Fitting a minibinder to a glycosyl hydrolase β-sheet

A binder for an exposed β-sheet faces a mixed chemical problem: it must cover aromatic and aliphatic side chains while replacing the hydrogen bonds that nearby polar groups make with water. Here the sheet belongs to the glycosyl hydrolase family 32 N-terminal domain-containing protein of Rhodoferax sp. AJA081-3. Every structure and every effect on binding below is computed from a model of the complex, not measured.

Target sequence: MYNIKYAESTNGLEWKREPHIAVDFKDGEKGGIARPSIIKENGIYRMWYTYRGASDYRTNKAHSYRIGYAESTDGKTFTRMDERVGIDISECGWDDVMITYPHVIKHNDTYYMFYNGNGFGKTGLGYATMKAE

Starting minibinder, 68 residues: QEIQRLMEARANGRYNDKDNGFYPPGAESNKRELLEDLRKLAAEIKRDGDDEPLKTLMRLMRKVLDNQ

A model of the two together, with the target as the first chain:
């Protein structure tokens, strides 16, 4: 699949703007993918992004915002691997309804993901970690 | 090292295979504690001269301060 992001990838800086991402939607996710955080390392683009259900995401917790994961070798077409993101909403507390807007950095052998809790961060911001291989 | 200790002290609940994803501590929504963690991490990154993650972290800290 070719996407309109080809011109953006040649400029580099435009990857940080709201790009139209070549990531396959699942049924019920229309219009809900936003705000990717991308790291390129060893020839692999790793992307974390926000997604939600199409229409009832405000009232149906099963379809509320989550953080997903995708990989690409060319920076244009990403393959979704949401099962590898790790993080999900908590059973109770500040992020028990939704999680949004990942910001991922790497330092030494550790990735740090900063993300918003309920209400697009009305309950605050938190973080999680993953060791790099 | 101080940020690593905080992570370990908050590591409860959800765990993932360390090869496959992010896992808590799921830092508190307490703005003050988060800013402290961010400042400590920024200091470590700055000492190591790792400019790219430092730029991202500085932007994040501004967003936290602006959102009150």

Mutations are always in the binder, and each mutant is built on and compared with the best design so far.

1. With R10I, L38F and K63R, the binder is expected to bind less tightly. Beforehand, its Leu38 rests on target Phe114, Lys63 grazes target His103, and Arg10 has no lasting contact. The mutant cannot be placed reliably, so contacts do not reveal the cause. The starting design stays.

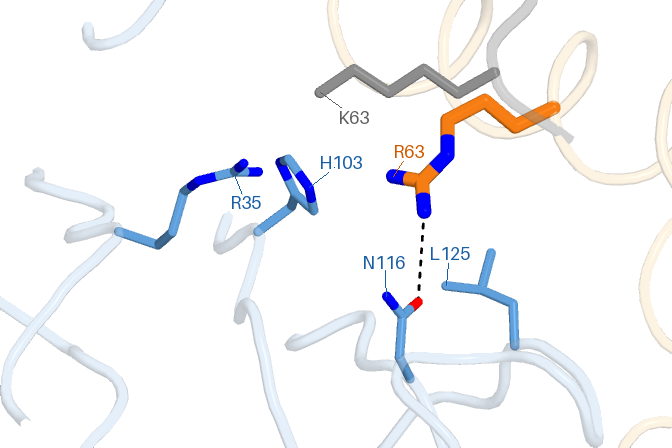
K63R, with the old side chain gray, the new one orange, and target residues including His103 and Leu125 blue. Here and below, any dashes link polar atoms that lie close in one sampled model; only those that persist from model to model count as bonds in the text.

2. The P25R, E44D and D48E mutant looks like a far better binder in the model and is carried forward. Pro25 only leans on target Tyr127; Arg25 adds a backbone hydrogen bond to it, lies along target Ala128 and Thr129, and hydrogen-bonds to Thr129. Proline lacks a backbone NH, so replacing it plausibly improves strand pairing, though no mutation is isolated. Position 44 still skims target His107, while position 48 moves its hydrogen bond from His107 to target Asn108. As the binder shifts, its Ala27 reaches target Trp94 and its Glu28 pairs with the backbone of target Leu125.

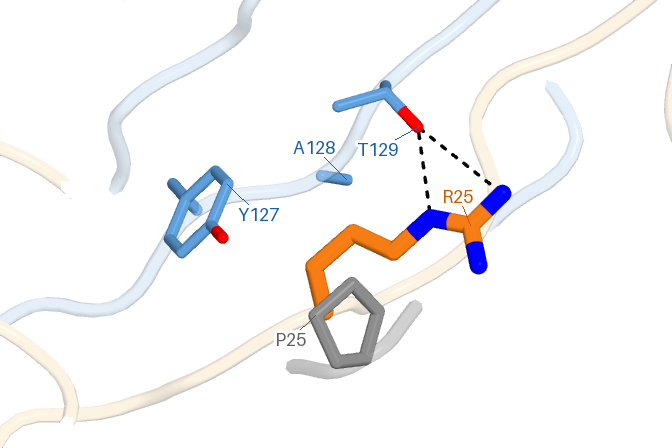
P25R beside target Tyr127, Ala128 and Thr129.

3. For N20W, A27F and T56N, the computed call on binding is strongly unfavorable. Originally, Asn20 brushes target Arg84 and Met130, Ala27 meets target Trp94, and Thr56 covers target His103 and Ile105. No dependable complex emerges afterward, so crowding by the new rings is only a guess.

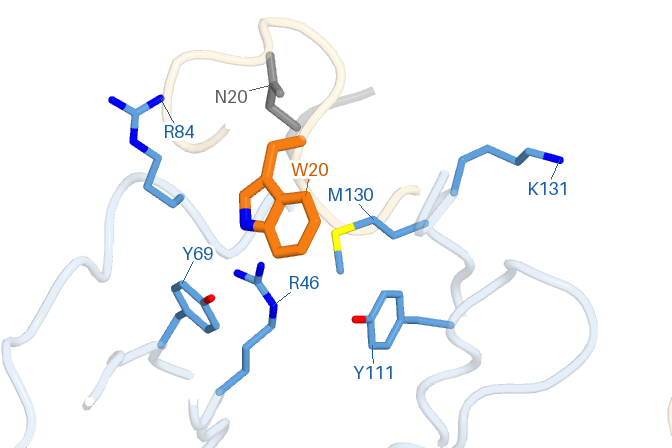
N20W near target Arg84, Tyr111 and Met130.

4. If E28V is made, binding is predicted to be much poorer. Val28 keeps the backbone pairing with target Leu125 but loses glutamate's side-chain hydrogen bond to that backbone and its contact with target Gly124. The binder shifts, and its Asp37 stops hydrogen-bonding to target Tyr127. The carboxylate probably helps hold this binder loop in place.

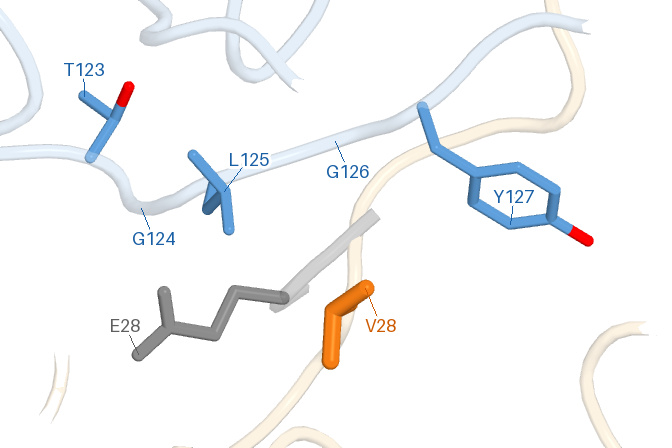
E28V beside target Gly124, Leu125 and Tyr127.

5. With L60R, the binder is expected to bind far less tightly. Leu60 sits against target Phe114, whereas Arg60 only grazes target Tyr101 and His103 in a shifted complex. Binder Glu28 also loses its side-chain hydrogen bond. A charged group seems a poor substitute for nonpolar cover over the phenyl ring.

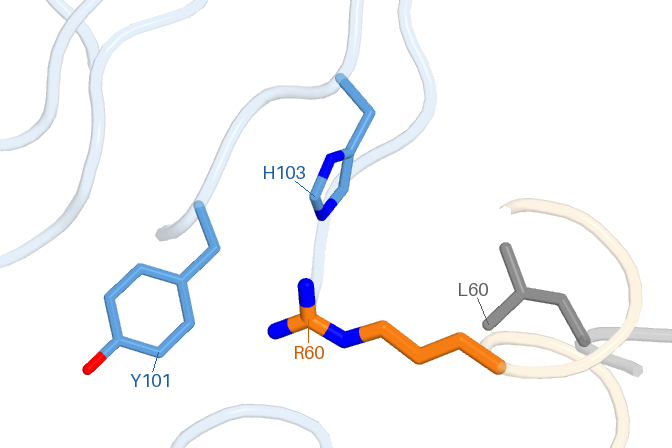
L60R near target Tyr101 and His103, with the old binder overlaid on the new pose.

6. The Y23R, D37Q and I45V mutant looks like a worse binder in the model. Arg23 preserves the backbone hydrogen bond to target Thr129. Gln37 still touches target Tyr127 but lacks aspartate's hydrogen bond, and the shorter Val45 scarcely reaches target His107, where isoleucine rests. Either loss could account for the decline.

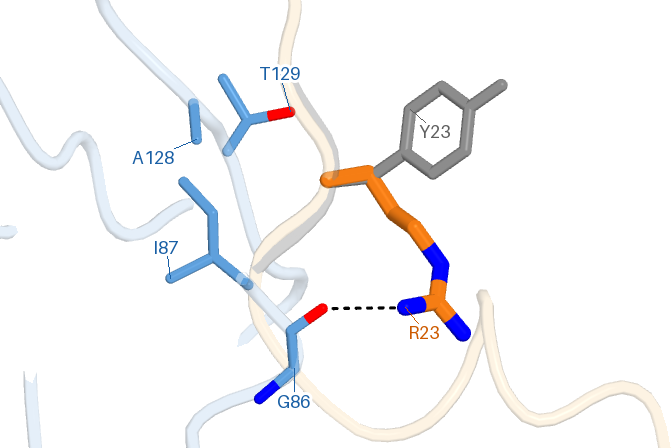
Y23R near target Ile87, Ala128 and Thr129.

7. For S29P with L60R, the predicted effect on binding is strongly unfavorable. Ser29 has only a glancing contact with target Trp94, while Leu60 covers target Phe114; the mutant has no trustworthy placement. L60R is already very damaging alone, so the proline's share is unknown.

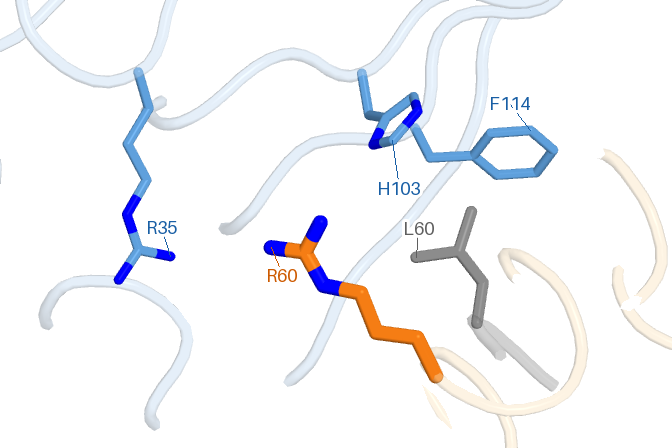
L60R near target His103 and Phe114, with the mutant overlaid on the earlier pose.

8. If A27Y, E28L and L41M are made, modelled binding is much poorer. Tyr27 keeps contact with target Trp94 and hydrogen-bonds to the backbone of target Thr123. Leu28 reaches target Phe114 and Tyr127 but cannot make glutamate's side-chain hydrogen bond. Met41 holds target Tyr112 and lets go of His107. The binder shifts, pulling its Leu34 and Asp37 off target Tyr127, and the new contacts apparently fail to compensate.

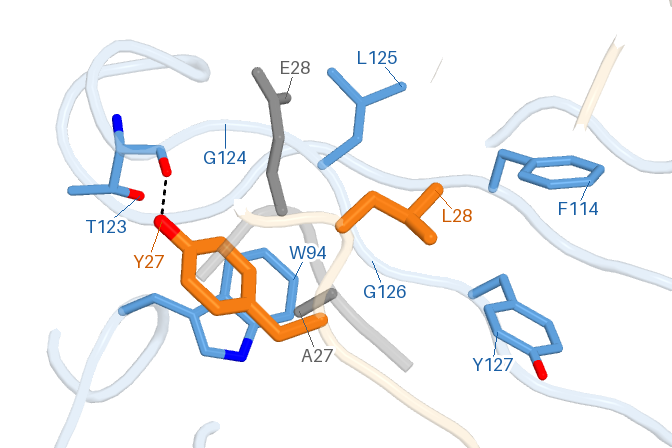
E28L and A27Y among target Trp94, Phe114, Thr123 and Leu125.

9. With D37S, L38F and L57F, the binder is expected to bind far less tightly. Asp37 hydrogen-bonds to target Tyr127, and both leucines meet target Phe114. Larger rings may overfill that shared space, and serine may be too short, but there is no reliable mutant complex to check.

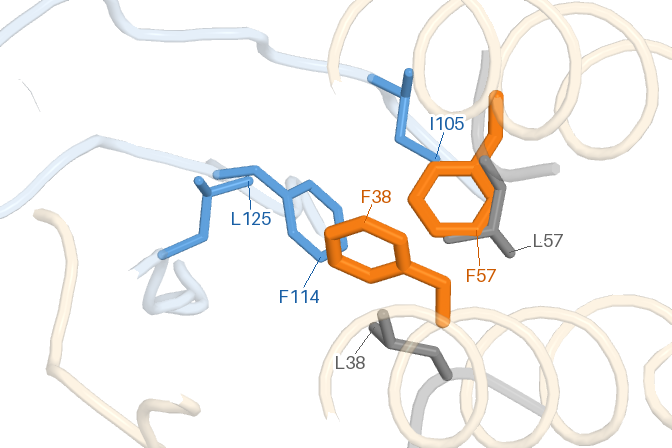
L57F and L38F around target Ile105, Phe114 and Leu125.

10. The A27S and T56V mutant looks like a better binder in the prediction, and both mutations are kept. Ser27 stays against target Trp94 and adds a hydrogen bond with little extra bulk. Val56 retains threonine's contact with target His103, though here not with Ile105. The new hydrogen bond is a plausible cause, but removing threonine's hydroxyl may also help.

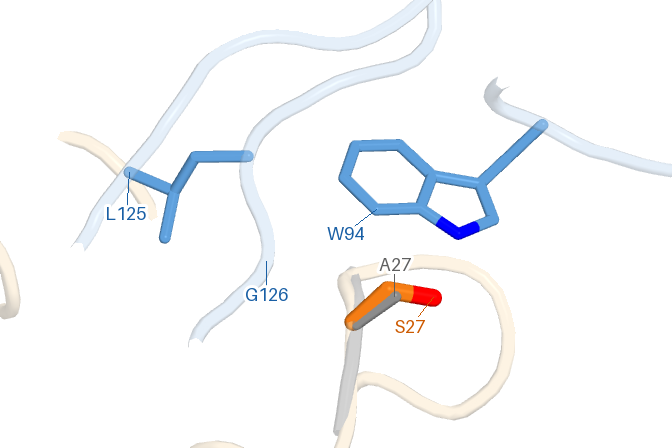
A27S beside target Trp94, Leu125 and Gly126.

11. For F22H, the computed call on binding is strongly unfavorable. Phe22 nestles among target Trp48, Val104, Tyr111, Tyr112, Met113, Ala128, Thr129 and Met130, with a backbone hydrogen bond to target Val85. The mutant docks differently, with His22 against target Trp94 instead. The largely hydrophobic pocket probably cannot repay the cost of stripping water from an imidazole.

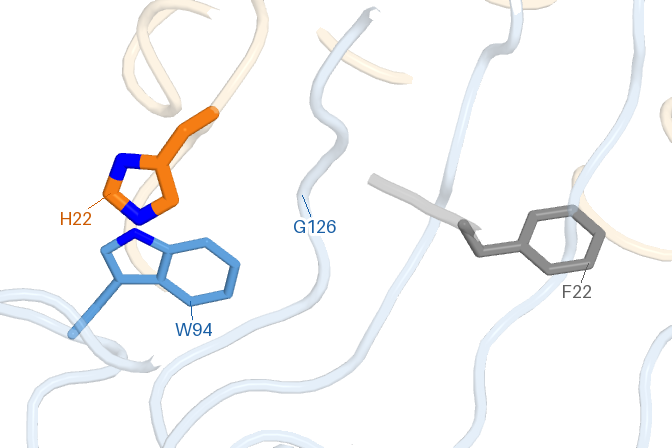
F22H with target Trp94 and Gly126, the old binder overlaid on the new pose.

12. If F22V, S27F and R59E are made, binding is predicted to be much poorer. Valine probably underfills the pocket that Phe22 occupies, and Phe27 lacks serine's hydroxyl for bonding to target Trp94. Arg59 has no persistent contact to lose. The mutant's placement is too uncertain to confirm either explanation.

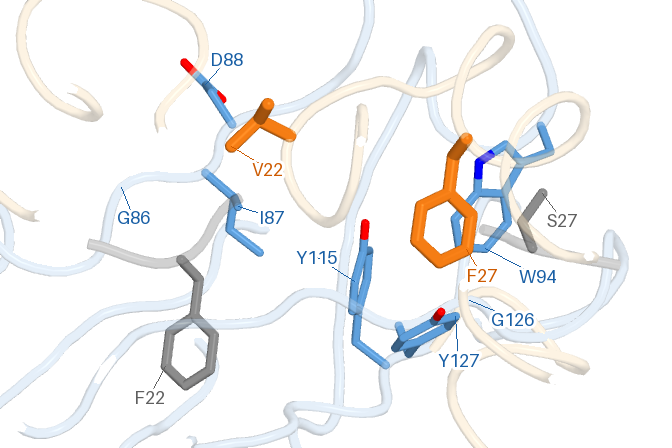
F22V and S27F with target Ile87, Trp94 and Tyr127, the mutant overlaid on the earlier pose.

13. With S27P, S29R and P53V, the binder is expected to bind far less tightly. Pro27 touches target Trp94 without serine's hydrogen bond, Arg29 gives up a faint contact with that ring, and Val53 meets target Ile105 as proline does. Binder Gly26 and Glu28 lose hydrogen bonds to the target backbone, suggesting that proline between them distorts the strand.

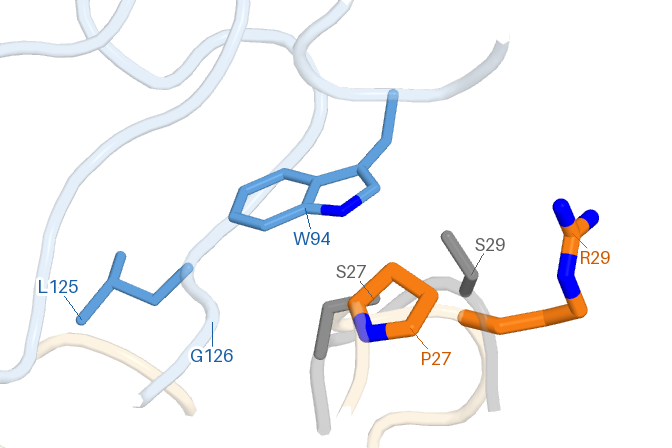
S27P and S29R near target Trp94, Leu125 and Gly126.

14. The L60Y mutant looks like a better binder in the model and is carried forward. Tyr60 keeps leucine's contact with target Phe114 and also lies against and hydrogen-bonds to target His103. Nearby, binder Lys63 now reaches target Leu125. Unlike arginine, tyrosine appears to suit both neighbors, offering a ring to the phenylalanine and a hydroxyl to the histidine.

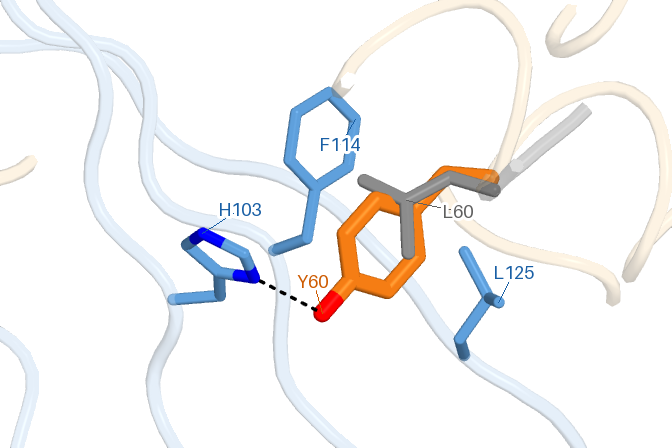
L60Y beside target His103, Phe114 and Leu125.

15. For Y15E, E28V and S29R, the predicted effect on binding is strongly unfavorable. Position 15 has no stable contact before or after, and Arg29 loses serine's light touch on target Trp94. Val28 again forfeits the side-chain hydrogen bond to target Leu125, while binder Glu48 and Asp50 lose theirs to target Asn108 and His107. Given its effect alone, E28V may be explanation enough.

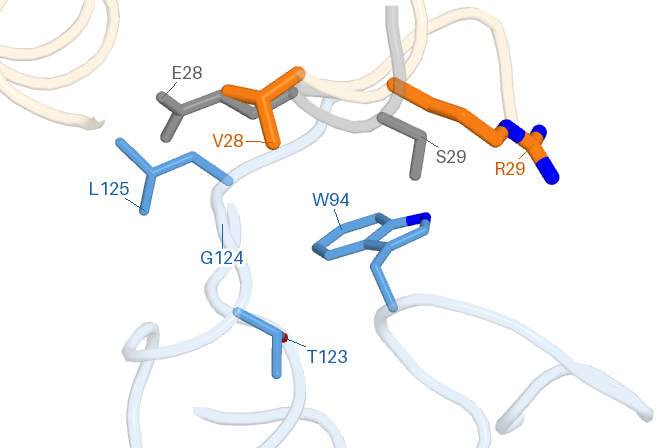
E28V and S29R near target Trp94, Gly124 and Leu125.

16. If G26A is made, binding is predicted to be comparable. Ala26 keeps glycine's backbone hydrogen bond to target Tyr127 and adds packing there, while binder Ser29 settles against target Trp94. The methyl group seems to fit without clear benefit, and glycine stays.

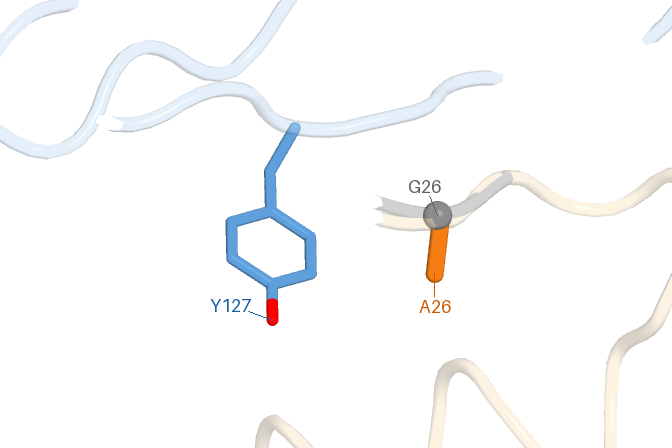
G26A beside target Tyr127.

The best design overall is mutant 14, which carries P25R, A27S, E44D, D48E, T56V and L60Y. It is predicted to bind far better than the start, with a confidently modelled interface.

Final sequence: QEIQRLMEARANGRYNDKDNGFYPRGSESNKRELLEDLRKLAADIKREGDDEPLKVLMRYMRKVLDNQ

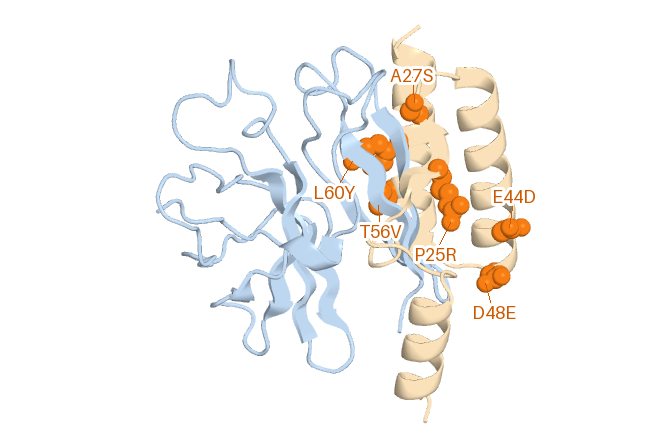
The final complex, with the target pale blue, the binder pale orange, and side chains that differ from the start as orange spheres.

The predictions favor a binder that fills the target's hydrophobic pocket with Phe22 and pairs its backbone with target Leu125, Tyr127 and Thr129. Along that binder segment, they favor a residue with a backbone NH at 25, here arginine, glycine or alanine at 26, a small hydrogen-bonding residue at 27 facing target Trp94, and glutamate at 28. The preferences at 25 and 27 rest on combined mutations and are less certain.

On the binder's helices, the favored design sets Leu38 and Leu57 against target Phe114, with Tyr60 spanning that ring and target His103. Acidic binder residues at 37, 48 and 50 hydrogen-bond to target Tyr127, Asn108 and His107, respectively. Single mutations argue against histidine at 22, valine at 28 and arginine at 60. Combined ones suggest, more tentatively, avoiding proline or large rings at 27, phenylalanine at 38 and 57, and the loss of Asp37.